# Nanobody mutations against a rhodanese domain

The target was a rhodanese domain-containing protein from Silvanigrellales. Its binding site was a mostly helical surface bordered by loops, mixing hydrophobic, polar and charged side chains.

Target sequence: MKKSEITIDEFALLKERNAKILIVDVREEWEYEVAHLPQSFLLTEKNFEQTVANSKNVECVIVVCHHGLRSMNATLYLRENGVGNARSLKGGIDAYSAKLDNSVPRY

Starting nanobody sequence: QLQLVESGGGLVQAGGSLRLSCTASGSADVMAWFRQGPGKEREFVAWINRDGTITYYADSVKGRFTISRDNAKNTLYLQMNSLKSEDTAVYYCNAFNLREIFLLVWGKGTRVTVSS

Co-folded model of the target and the binder:
Amino acid sequence: MKKSEITIDEFALLKERNAKILIVDVREEWEYEVAHLPQSFLLTEKNFEQTVANSKNVECVIVVCHHGLRSMNATLYLRENGVGNARSLKGGIDAYSAKLDNSVPRY
Amino acid sequence: QLQLVESGGGLVQAGGSLRLSCTASGSADVMAWFRQGPGKEREFVAWINRDGTITYYADSVKGRFTISRDNAKNTLYLQMNSLKSEDTAVYYCNAFNLREIFLLVWGKGTRVTVSS
Repeated sequence: MKKSEITIDEFALLKERNAKILIVDVREEWEYEVAHLPQSFLLTEKNFEQTVANSKNVECVIVVCHHGLRSMNATLYLRENGVGNARSLKGGIDAYSAKLDNSVPRY
Repeated sequence: QLQLVESGGGLVQAGGSLRLSCTASGSADVMAWFRQGPGKEREFVAWINRDGTITYYADSVKGRFTISRDNAKNTLYLQMNSLKSEDTAVYYCNAFNLREIFLLVWGKGTRVTVSS
């Protein structure tokens, strides 16, 4: 279970060394439009297969939601469906905004 | 909208057993249990895929808890054995459905109190 999570500090290190990653948002579309991590995209049924294919070419797929709870369920689903490098961002976008980038709105 | 209702909570002595249920108003791709103990953040407990063939458990409950589901009844179960005082929490059901654009749904929770 611990392999399925990534902390804000670990995520920051990945970004600092320019690791190849995907940042996948599993919230609703309206939540994504209000605020989202830079370079993230909303996971949908339409882009699911492409996301699985693209995951093969990155070090980690970072799965995010607002507080890191929804993303745990989604991470396990992705891992079952071919995204073995999926990890849920602990604390979600709320923790990211608080600790790393105050310009991302909190709501 | 999908609705989830948890049941089966109560007071139980340490070492005892309880079975929690979560009834959904419709089908869901995956379902999970989370819990929130007194003064703690909500934490993951267990997860099950659509056909019940794959499960995951938090380390703190492995070997003691069993997640299962009955898709004909849209019902998720958590069999809790060898209960400990640290298992005292409000238990929440959660569902994830990709076909409905990742609709996040929580139940209202069911309280489990483990006395020593």

The starting binder lay mainly along the target helix bearing L69, N73, L76 and Y77. Numbering is sequential along each chain and follows no antibody scheme. Binding was never measured; all structures and outcomes here were computed predictions.

Each candidate was built on the baseline, the best design up to that point. All mutations were in the binder.

## Y56V

Binder Y56 rested against target L76. Versus the starting baseline, Y56V was predicted to be the stronger binder, and it was kept. Valine preserved the contact, suggesting that a compact hydrophobic group sufficed, although this did not explain the gain.

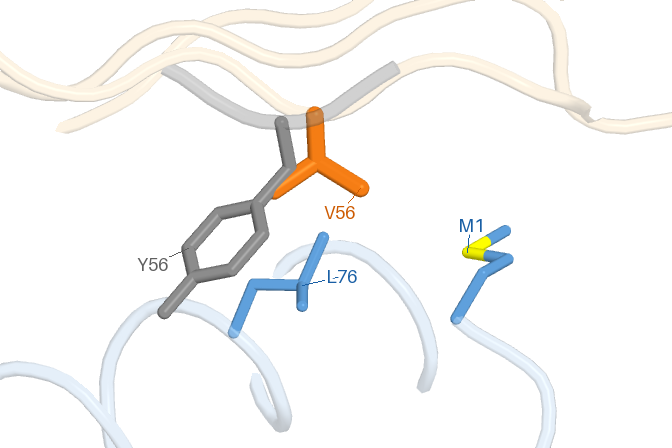
Y56V near target M1 and L76, with the old side chain gray, the new one orange and target residues blue. Dashes in these pictures mark polar contacts in a single prediction; some don't hold up in repeat predictions, and the text doesn't count them.

## W47Y

Binder W47 lay against target N73 and L76, hydrogen-bonding to the asparagine's side chain and backbone. Relative to the baseline, W47Y made a far poorer predicted binder. No reliable pose emerged, perhaps because tyrosine could not reproduce tryptophan's broad ring and hydrogen-bond geometry.

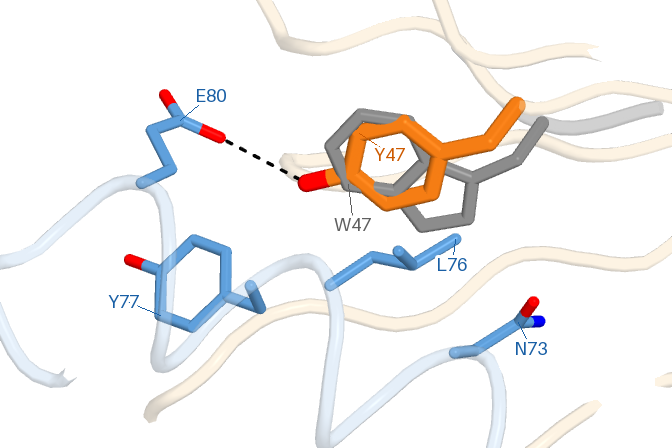
W47Y near target N73, L76, Y77 and E80.

## L103P

Binder L103 had no consistent target contact. L103P was likely a wash, and leucine stayed. Proline only grazed target E28, so little was apparently gained or lost.

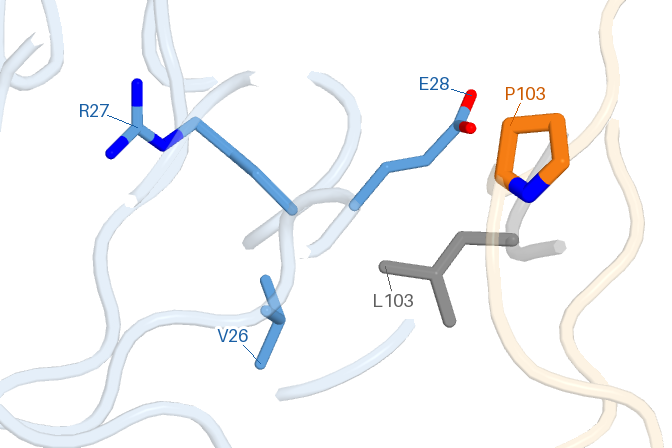
L103P beside target V26, R27 and E28.

## D29Y + V30Y + F102Y

Binder D29 brushed target Y77, binder V30 packed against it, and binder F102 had no regular partner. This candidate was predicted to bind more weakly than the baseline. Y29 lacked a lasting contact and Y102 skimmed target E28, while Y30 retained the packing and added a hydrogen bond from its backbone to target N73. These contacts did not identify a cause.

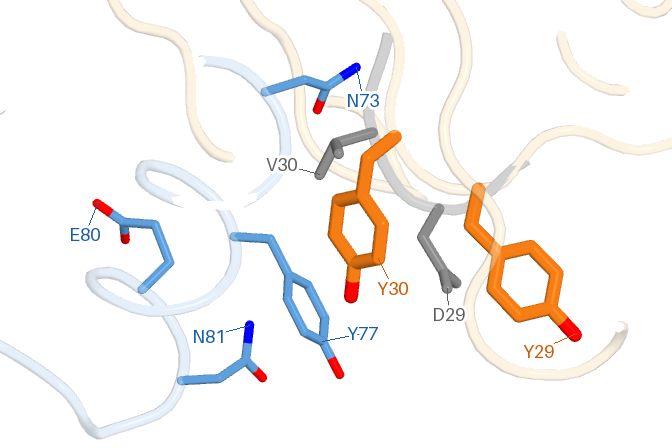
V30Y and D29Y near target N73, Y77, E80 and N81.

## N94L + A95H + F102Y

Binder N94 hydrogen-bonded to target N73, which binder A95 just reached; F102 made no stable contact. Together, the mutations made a much poorer predicted binder, with no dependable pose. Leucine's side chain cannot hydrogen-bond, a plausible cost, but its effect was not isolated.

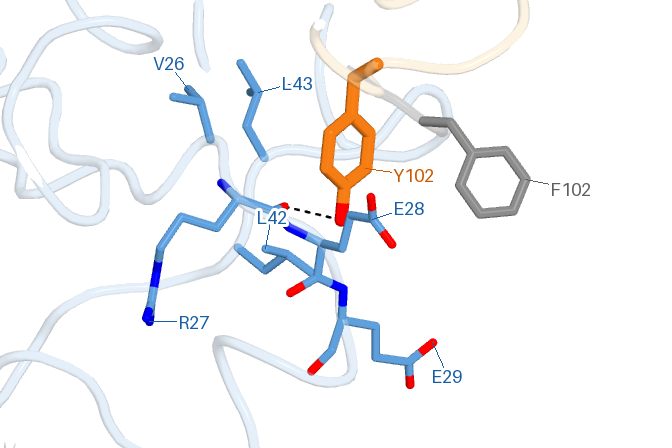
F102Y near target V26, R27, E28 and L43.

## F102G

Binder F102 carried a large ring with no steady partner on the target. F102G was likely an improvement and joined the baseline. G102 formed a backbone-to-backbone hydrogen bond with target V26, and binder I101 gained packing against target L43 and T44. Glycine's small size and flexibility probably let the loop settle closer.

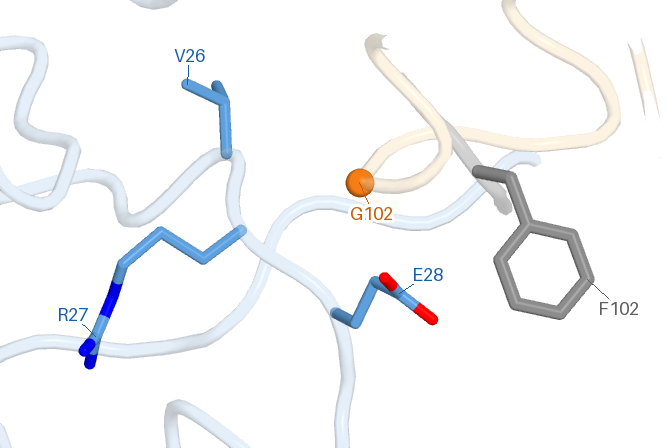
F102G near target V26, R27 and E28, with the two binders superposed.

## V30F + I101V + G102Y

Binder V30 contacted target Y77, I101 met target L43 and T44, and G102 bonded to target V26. Versus the baseline, this candidate was expected to bind far more weakly. It could not be placed reliably. The added rings may have crowded the interface, though no single mutation could be blamed.

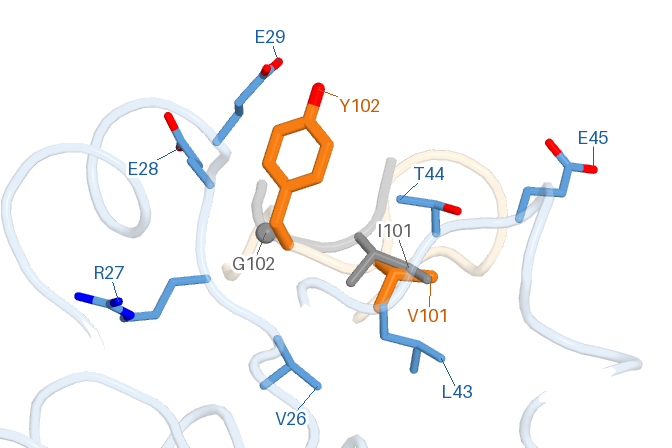
G102Y and I101V near target V26, E28, L43 and T44.

## V30I

Binder V30 sat against target Y77, and isoleucine added just one carbon. The mutation made a far poorer predicted binder, without a trustworthy pose. A tight local fit may have mattered, but bulk alone was an incomplete explanation, since the earlier Y30 candidate had held a pose.

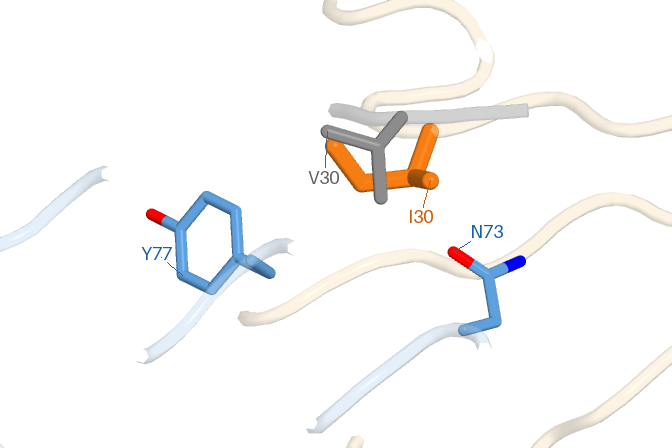
V30I beside target N73 and Y77.

## L103K

In this baseline, binder L103 lightly touched target E28. L103K was likely a wash and was not retained. Lysine packed against that glutamate, and the backbone of binder G102 gained a hydrogen bond to target R70. Extra contacts did not guarantee a better prediction.

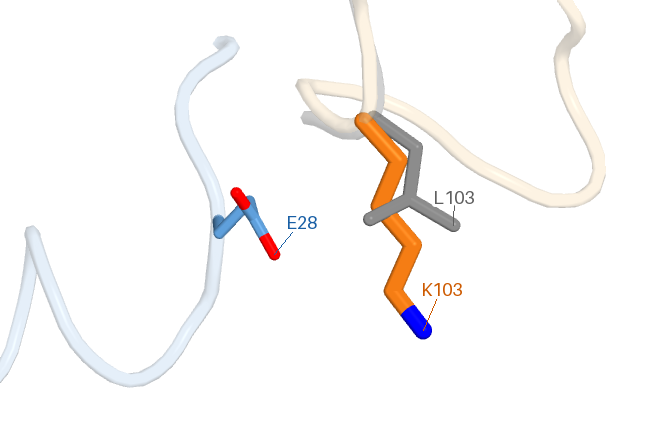
L103K beside target E28.

## L103N

Binder L103, still grazing target E28, next became asparagine. Versus the baseline, this was predicted to be the weaker binder. N103 made the same marginal contact, leaving the decline unexplained.

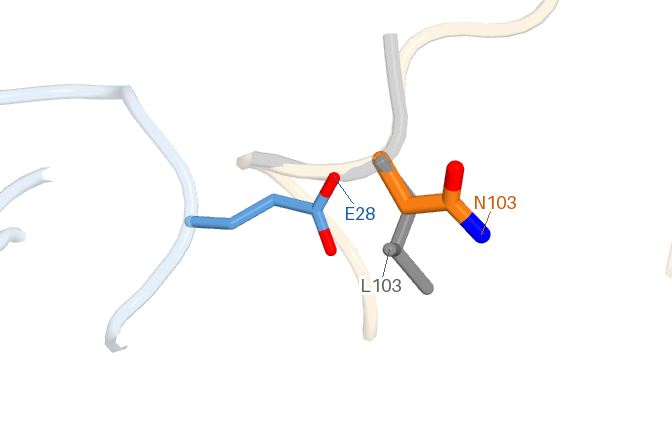
L103N beside target E28.

## W47Y + G102H + L104E

Binder W47 bonded to target N73 and packed along its helix, G102 bonded to target V26, and L104 leaned on target R70. The combination made a far poorer predicted binder.

Y47 touched target L76 and hydrogen-bonded to target E80, H102 met target R27 and E28, and E104 formed a salt bridge with target R70. However, the original hydrogen bonds from positions 47 and 102 disappeared, and binder I101 left target T44. Those losses probably outweighed the additions.

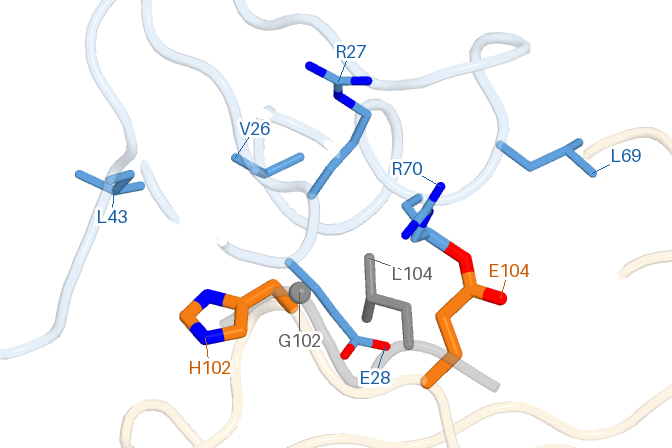
G102H and L104E near target V26, R27, E28 and R70.

## F96A

Binder F96 covered target A74 and Y77. F96A was likely a setback. Alanine scarcely reached target N73, and other contacts shifted, with binder W47 losing its bond to that residue's backbone. Removing the ring probably left a hydrophobic space underfilled.

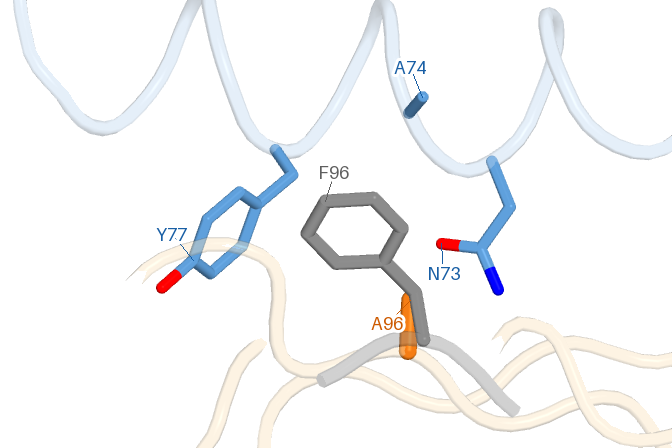
F96A near target N73, A74 and Y77.

## V30S + L98R + L103K

Binder V30 contacted target Y77, L98 lay against target E45 and F48, and L103 brushed target E28. Versus the baseline, this candidate was predicted to bind far more strongly, and all three mutations were carried forward.

S30 kept its packing and hydrogen-bonded to target N73 through both backbone and side chain. R98 lay against target F48 and Y77 and formed a salt bridge with target E49, while K103 formed one with target E28. Hydrogen bonding and complementary charge plausibly both helped. L103K alone had been neutral, so the gain presumably required at least one of the other mutations.

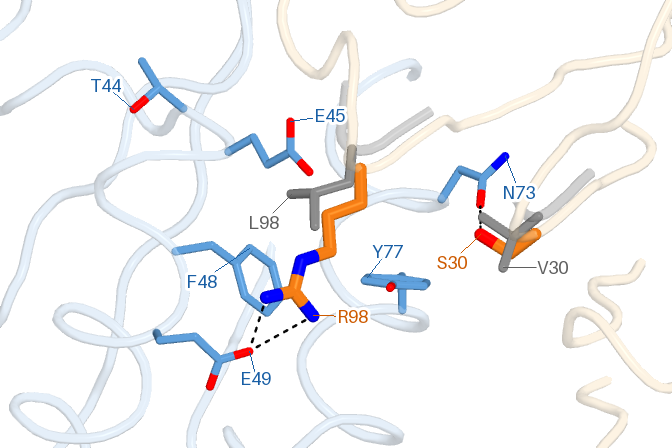
L98R and V30S near target E45, F48, E49, N73 and Y77.

## D29K + A32Y + R98K

Binder D29 rested on target Y77, A32 grazed target N73, and R98 engaged target F48, E49 and Y77. Relative to the new baseline, these mutations made a far poorer predicted binder, with no convincing pose. Tyrosine may have crowded the helix, or lysine may have lacked arginine's flat packing surface; the effects could not be separated.

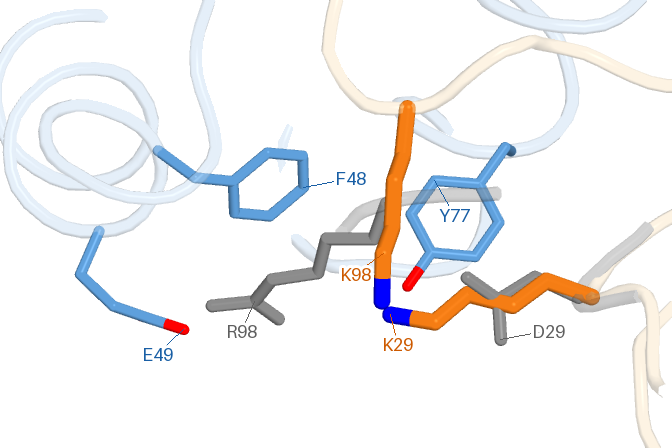
R98K and D29K near target F48, E49 and Y77, with the two designs superposed.

## F96L

Binder F96 now packed against target N73, A74 and Y77. F96L was likely a wash, so phenylalanine stayed. Leucine kept the same partners, and binder I101 gained contact with target F48. Alongside F96A, this suggested that hydrophobic bulk mattered more than aromaticity.

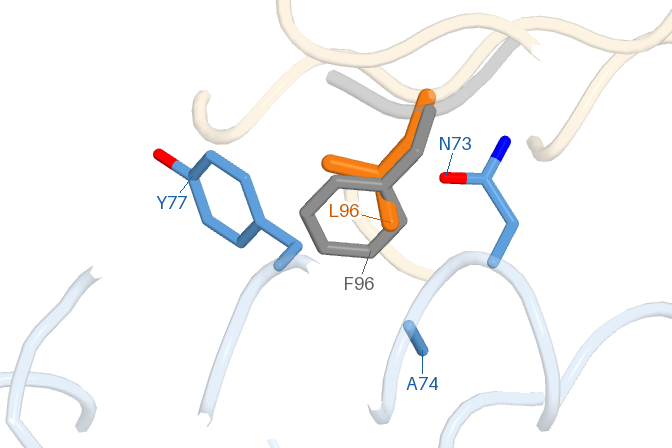
F96L near target N73, A74 and Y77.

## R99K

Binder R99 met target E45 through packing and a salt bridge. R99K was predicted to bind about as well as the baseline and was not adopted. Lysine kept only the packing, suggesting that this salt bridge contributed little.

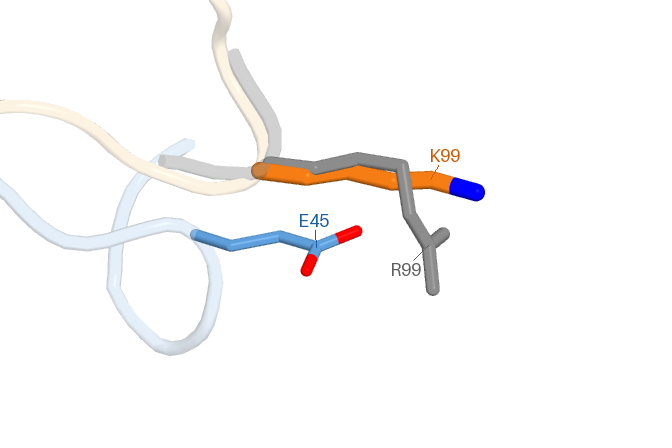
R99K beside target E45.

## The final design and the target's preferences

The best design carried V30S + Y56V + L98R + F102G + L103K. It ranked far above the start, with a confidently predicted interface.

Final sequence: QLQLVESGGGLVQAGGSLRLSCTASGSADSMAWFRQGPGKEREFVAWINRDGTITVYADSVKGRFTISRDNAKNTLYLQMNSLKSEDTAVYYCNAFNRREIGKLVWGKGTRVTVSS

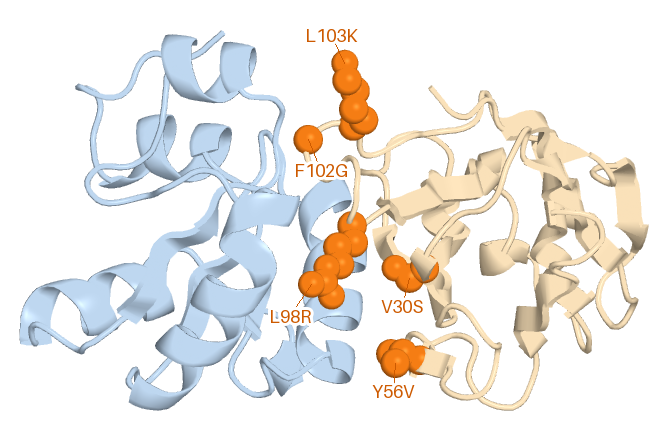
The final complex, with the target pale blue, the binder pale orange and side chains that differ from the start as orange spheres.

The predictions favored a binder that surrounded target N73 with hydrogen-bond partners: serine at 30, tryptophan at 47 and asparagine at 94. Around these, they favored hydrophobic packing, with valine at 56 against target L76 and phenylalanine or leucine at 96 against target A74 and Y77. Binder F34, F44, L104 and W106 covered more of that helix, though none was tested alone.

Beyond the helix, the predictions favored glycine at 102, pairing with the backbone of target V26 while binder I101 packed nearby. Arginine at 98 suited target F48 and E49 within the best combination, whereas salt bridges from binder positions 99 and 103 appeared optional.

The predictions argued against tyrosine at 47, isoleucine at 30, alanine at 96 and asparagine at 103. Introducing aromatic residues at 30 or 102 also fared poorly, although that evidence came only from combined mutations.